# A nanobody against an Agaricomycetes inhibitor I9 domain-containing protein

The starting design was a nanobody modelled against the strands and loops of an inhibitor I9 domain-containing protein from Agaricomycetes, which it met with all three CDRs and part of its framework.

Target sequence: MSGKYIVVFKDHASQDQINDYVNQVTNNGGEVTQHYDTVLKGFAAEMPDHLLTSFQASDIIEYVEPDSIVTTQQ

Starting nanobody: QVQLQESGGGLVQAGGSLRLSCAGSGRISSLYRVAWFRQAPGKEREFVSSINLNTGLRVYRDSVKGRFTIARDNAANAVYLQMNSLKPEDTAVYYCAAINLPGELAYWGQGTQVTVSS

Predicted starting complex, target first:
């Protein structure tokens, strides 16, 4: 099962560390749909639910949450 | 356009408490998140805590967990940061930030000084 998620990293995470997680998403058949690099560092992704446990256990990820954000058209 | 005003800062002894307020001029309940950051002189701005305004989920930096509590008050159109067991290393200017969407720039308040004396 896949779901849509927002993954936000701690302020000390390097871009290389973030890219490793992007690669985990794509290597597991997911897709990163947006990248965040302003006040929040991270990404939005459609990814298999089984990645959730390992992402939530990471010491460089601040949080992972379901992507329930509605665009202006909705 | 949400504008934010912080208040509640001041001078407090170590072990003491302060409650910061982040009041919005526009309705904050439509935002993705409101977050607290802090910056000590000569240091980079760092994340402290945030609250997702749709789900109510709260996040804290590790060094403040168990000491700080973020909460919202929709009637007051505000977010609060209750800071307990304060330490000198908590000394900083505290900023609240309105985050409308995760990829957007935040709208920042002016900041409120918190000084914790030993």
């Amino acid at each position: 099962m896949s779901g849509k998620y927002i993954v936000v990293f701690k302020d000390h995470a390097s871009q290389d560390q973030i890219n490793d997680y992007v690669n985990q998403v794509t290597n597991n058949g997911g897709e990163v749909t947006q990248h965040y690099d302003t006040v929040l560092k991270g990404f939005a992704a459609e990814m298999p639910d089984h990645l959730l446990t390992s992402f939530q256990a990471s010491d460089i990820i601040e949080y992972v949450e379901p992507d329930s954000i509605v665009t202006t058209q909705q | 356009q949400v504008q934010l005003q912080e208040s509640g800062g001041g001078l407090v002894q170590a072990g003491g408490s302060l409650r910061l307020s982040c009041a919005g001029s526009g309705r904050i309940s439509s935002l993705y998140r409101v977050a607290w950051f802090r910056q000590a002189p000569g240091k980079e701005r760092e994340f402290v805590s945030s609250i997702n305004l749709n789900t109510g989920l709260r996040v804290y930096r590790d060094s403040v967990k168990g000491r700080f509590t973020i909460a919202r008050d929709n009637a007051a159109n505000a977010v609060y940061l209750q800071m307990n067991s304060l330490k000198p290393e908590d000394t900083a200017v505290y900023y609240c930030a309105a985050i409308n969407l995760p990829g957007e720039l935040a709208y920042w308040g002016q900041g409120t000084q918190v000084t914790v004396s030993s």

Every structure and binding outcome here was computed, and none was measured. Numbering is sequential along each chain and follows no antibody scheme.

The binder's Y32, R33 and N52 converged on target E65, with Y32 also lying against target I6, L40 and I69. CDR3 covered target Y36, T38, V39 and L40, while framework residues R61 and D62 formed salt bridges with target D11 and K10, respectively. Each variant was made from the running best and compared with it.

## N52K/I99Q/P102F

The predicted effect of N52K/I99Q/P102F on affinity was severely detrimental. N52 had hydrogen-bonded to target E65, I99 had rested on target V39 and L40, and P102 on target Y36 and I69. The variant could not be placed reliably. A polar glutamine may have suited the hydrophobic patch poorly, but no edit was tested alone.

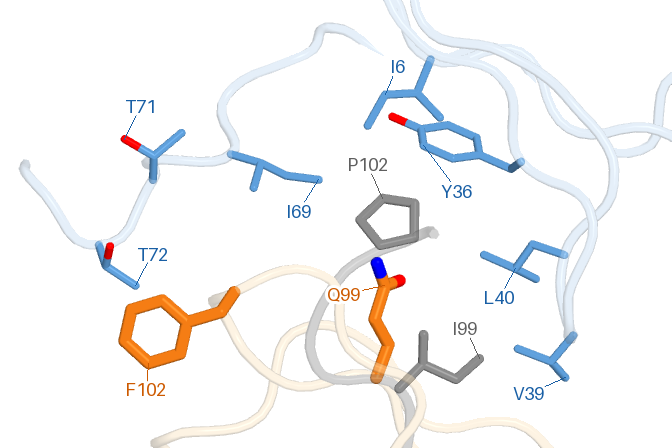
P102F and I99Q laid onto the earlier pose near target Y36, V39, L40 and I69, with old side chains gray, new ones orange and target residues blue. Dashes in these pictures mark polar contacts in a single prediction; the text goes by what most predictions agree on, which may be fewer bonds.

## R33K/N52E/L57H

With R33K/N52E/L57H, predicted affinity fell far below the running best. R33 had lain against target Y63 and paired with target E65, which L57 only grazed. No dependable pose emerged. Lysine preserved the positive charge, but glutamate at 52 may have replaced a hydrogen bond with repulsion from target E65.

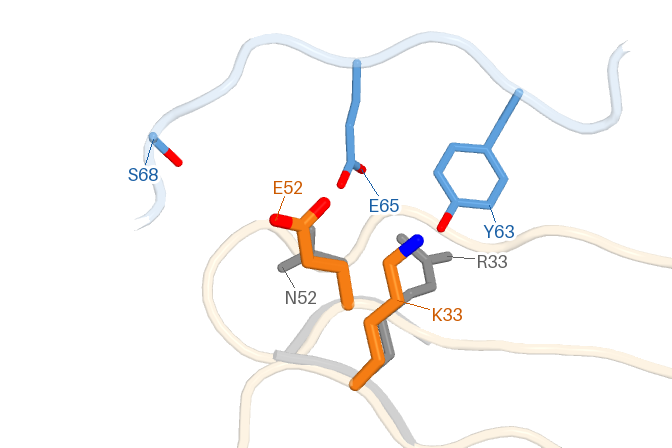
R33K and N52E laid onto the earlier pose beside target Y63, E65 and S68.

## L53E/E104D/L105I

The L53E/E104D/L105I variant was predicted to bind better. Position 53 had no lasting contact before or after, D104 kept the backbone hydrogen bond to target T38, and I105 touched that threonine less than leucine had. Elsewhere, R33 gained a hydrogen bond to target Y63, which may have helped. All three edits entered the running best.

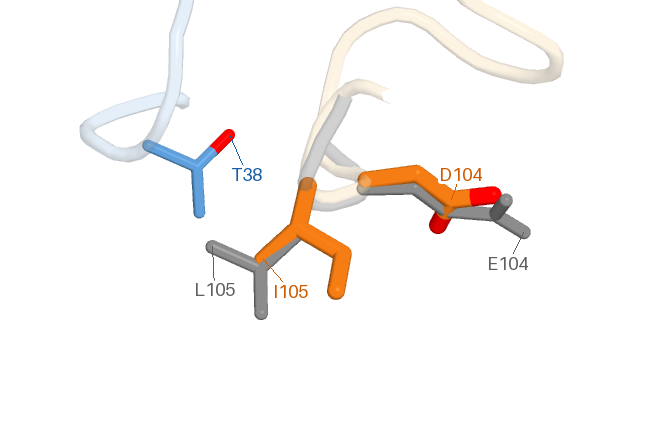
E104D and L105I beside target T38.

## R33Q/N52L/D104S

R33Q/N52L/D104S left a much weaker predicted binder. Glutamine could not supply R33's charge, nor leucine N52's hydrogen bond, so target E65 plausibly lost two partners. With the pose uncertain, the fate of the backbone bond from position 104 to target T38 was unknown.

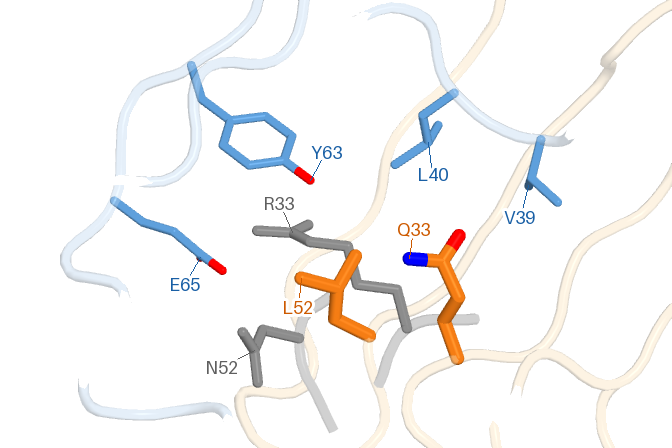
R33Q and N52L with target V39, L40, Y63 and E65.

## R33P/L57N/L101I

The computed effect of R33P/L57N/L101I was strongly detrimental. L57 and L101 had only brushed target E65 and I69, respectively, whereas R33 had held a salt bridge. Proline removed that charge and may have distorted CDR1, although no trustworthy pose was available to show it.

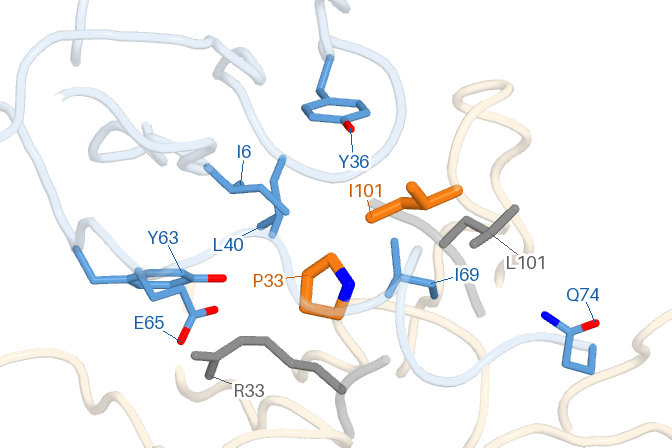
R33P and L101I among target I6, Y36, Y63, E65 and I69.

## R33T/L57F/I105V

Expected affinity diminished with R33T/L57F/I105V. F57 settled against target E65 and P66, but T33 lost the arginine's hold on target Y63 and E65, and V105 gave up a faint touch on target T38. The binder shifted, and Y32 lost its packing on target I6 and both hydrogen bonds. The new aromatic contact apparently could not compensate.

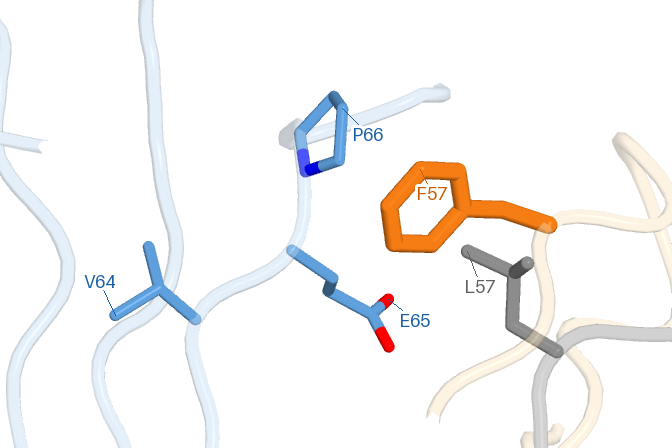
L57F beside target V64, E65 and P66.

## L57R/V59Y/I105R

For L57R/V59Y/I105R, the modelled interface bound worse. R57 reached target P66, Y59 lay on target Y63 as valine had, and R105 grazed target V39 instead of T38. In the shifted pose, binder F37 and L101 gained hydrophobic contacts, but Y32 again lost its packing on target I6 and its bonds to target Y63 and E65, probably the greater cost.

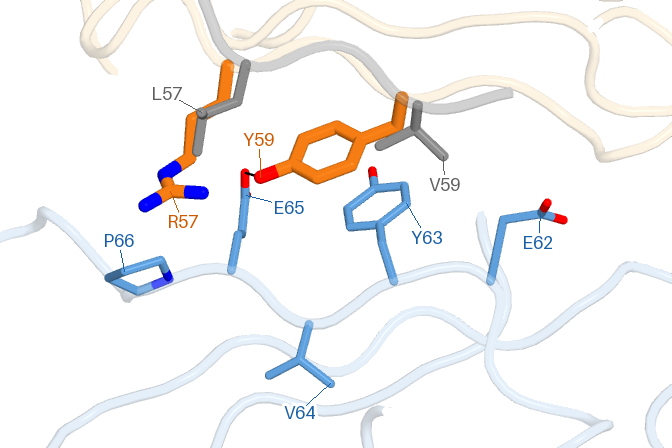
V59Y and L57R along target residues E62 to P66.

## L101F/I105D

L101F/I105D made the nanobody a far weaker binder in the prediction. L101 had been only marginally in contact with target I69, and I105 with target T38, so the old contacts did not explain why no reliable pose was found. Added bulk or an ill-placed charge may have disturbed CDR3.

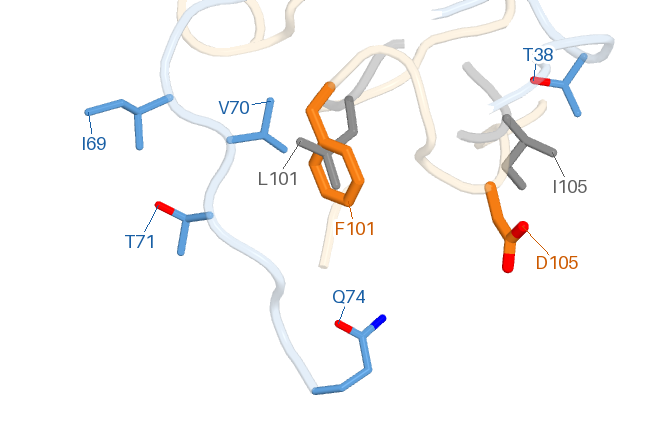
L101F and I105D near target T38, I69, V70 and T71.

## R33G/D104E

The expected effect of R33G/D104E was highly detrimental, and the binding arrangement was unresolved. Glutamate at 104 had made the same backbone bond to target T38 in the starting design. The likelier cause was therefore glycine, which removed the side chain engaging target Y63 and E65.

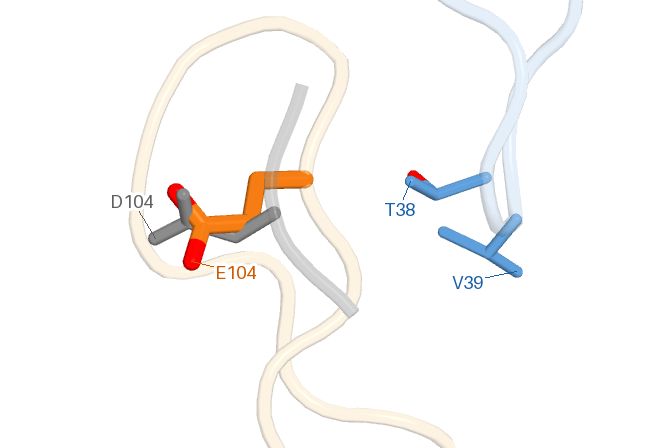
D104E laid onto the earlier pose beside target T38 and V39.

## Y32I/N52Q/V59D

Computed affinity dropped sharply with Y32I/N52Q/V59D, and no pose was well supported. Isoleucine lacked Y32's ring and hydrogen-bonding hydroxyl, glutamine lengthened the amide that had reached target E65, and aspartate put a charge where V59 had met target Y63. Any of these could have contributed.

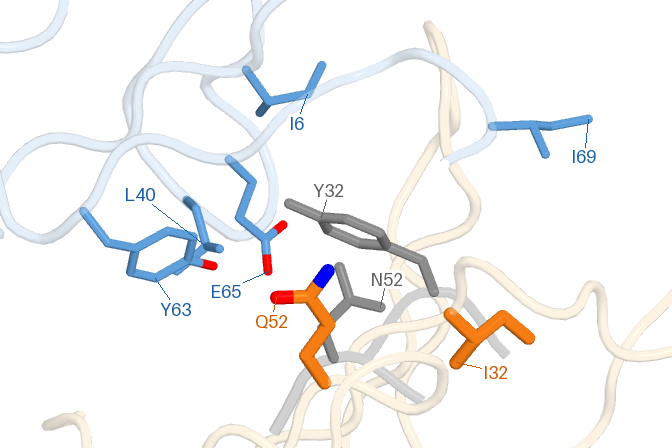
Y32I and N52Q with target I6, L40, Y63, E65 and I69.

## N54A/R58L

The N54A/R58L variant was modelled as binding better. N54 had skimmed target S68, whereas A54 made no persistent contact, and neither did position 58 before or after. The contacts did not explain the gain. Both edits were carried forward.

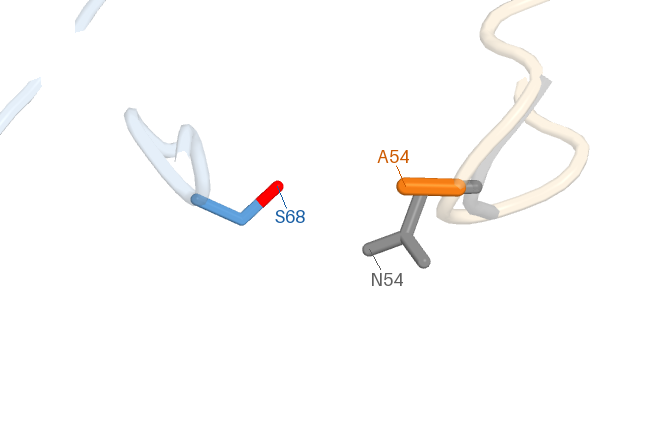
N54A near target S68.

## N52K/I99F/A106E

N52K/I99F/A106E left a binder expected to be much weaker, with no credible placement. N52's amide bond to target E65 was given up, and I99 and A106 had both rested on target V39. A bulky ring and a carboxylate may have fitted that nonpolar surface badly.

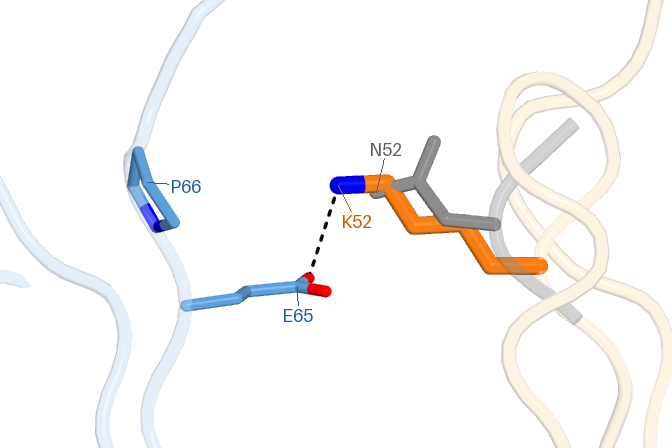
N52K beside target E65 and P66.

## N100E/G103N

Essentially no effect on affinity was expected from N100E/G103N. Position 100 remained without a stable contact, and N103 lost glycine's backbone bond to target T38. Binder F37 and P102 lost packing, while L101 gained it on target Y36. R61 recovered its starting salt bridge to target D11, but binder E46 approached the same acid. Gains and losses seemingly cancelled, and the running best was unchanged.

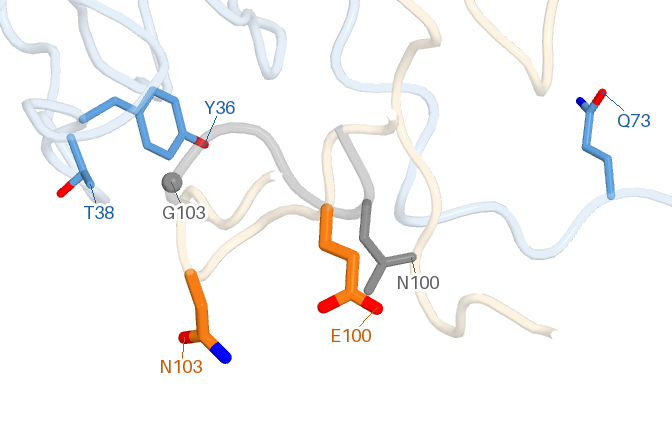
G103N and N100E with target Y36, T38 and Q73.

## Y32W/I99P/N100L

Predicted affinity was greatly diminished by Y32W/I99P/N100L, and the complex could not be modelled with confidence. N100 had made no regular contact. Tryptophan probably could not reproduce Y32's bonds to target Y63 and E65, and proline may have spoiled the fit against target V39 and L40.

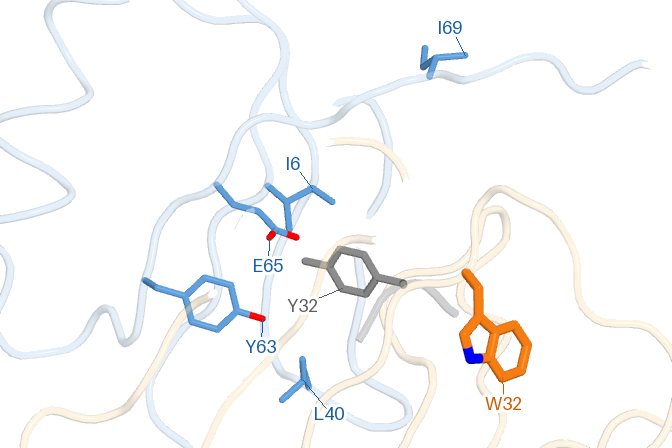
Y32W among target I6, L40, Y63, E65 and I69.

## R33A/L57W/V59M

For R33A/L57W/V59M, computed binding was far worse, and no clear pose remained. Alanine removed the salt bridge to target E65. Larger side chains at 57, formerly at the edge of target E65 and P66, and at 59, formerly on target Y63, apparently offered no substitute.

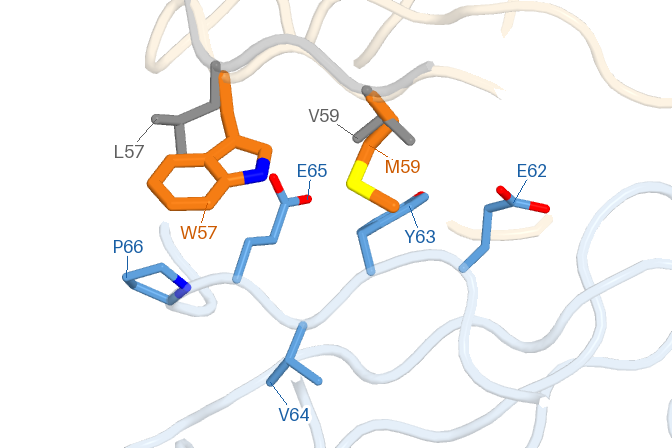
V59M and L57W laid onto the earlier pose along target residues E62 to P66.

## N52S/V59Y/D104L

N52S/V59Y/D104L produced a far weaker predicted binder of uncertain orientation. Serine may have been too short to bond to target E65 as N52 had. The edits also altered the residues meeting target Y63 and T38, so the cause could not be isolated.

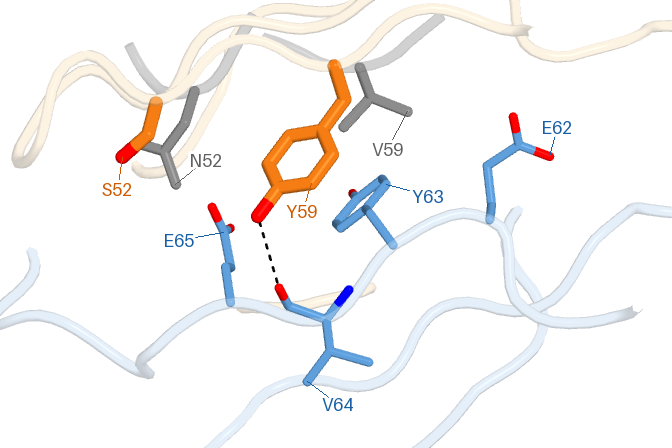
V59Y and N52S with target E62, Y63, V64 and E65.

## L31Y/L57A/G103N

The predicted effect of L31Y/L57A/G103N was beneficial. Position 31 still had no sustained contact, A57 only grazed target E65, and N103 gave up the backbone bond to target T38. As the pose shifted, L101 replaced P102 against target Y36, and D104 lost its backbone bond to target T38, engaging that loop through its side chain. Binder F37 left target V39, and R61 paired with target D11 despite the approach of binder E46.

G103N had also appeared in a neutral variant, so it could not be credited alone. All three edits were kept.

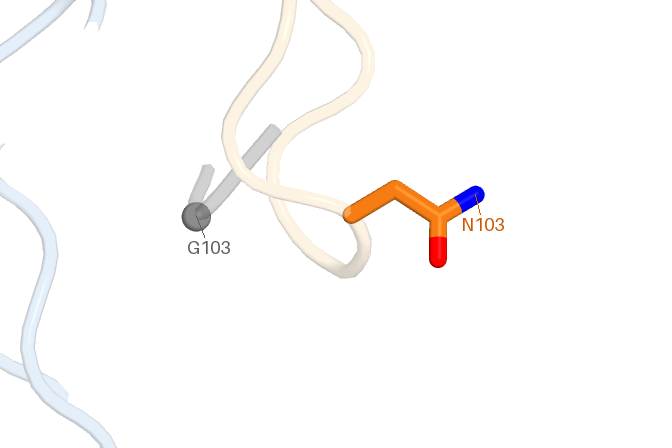
G103N, with the old binder laid onto the new pose.

## L31Y/L53E/N54A/L57A/R58L/G103N/E104D/L105I

These accumulated edits gave the best design overall, which had a confidently modelled interface and was predicted to bind far better than the start.

Final nanobody: QVQLQESGGGLVQAGGSLRLSCAGSGRISSYYRVAWFRQAPGKEREFVSSINEATGALVYRDSVKGRFTIARDNAANAVYLQMNSLKPEDTAVYYCAAINLPNDIAYWGQGTQVTVSS

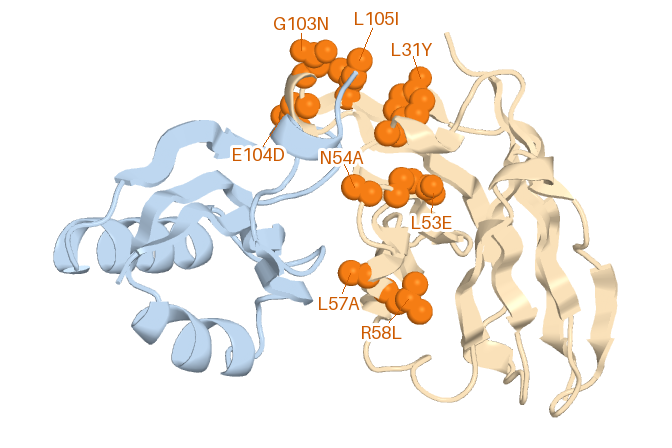
The final complex, with the target pale blue, the binder pale orange and side chains that differ from the start as orange spheres.

## What the target wanted from a binder

The predictions favored three binder residues around target E65: a tyrosine at 32 for packing and hydrogen bonds, an arginine at 33 for the salt bridge, and an asparagine at 52 for a further hydrogen bond. Every variant that altered one of them fared worse, though always alongside other edits.

Around this centre, the favored design used nonpolar side chains: V59 on target Y63, I99 and A106 at the target's V39–L40 patch, and L101 and P102 by target I69. Binder D104 hydrogen-bonded to the target's D37–T38 loop despite the nearby like charge, and framework F47, R61 and D62 held the target's K10–D11 loop.

Predicted gains came from edits at the margins that left the centre intact. The predictions argued against polar or bulky replacements facing target V39, and against gaining peripheral packing at the expense of the hydrogen bonds of binder Y32.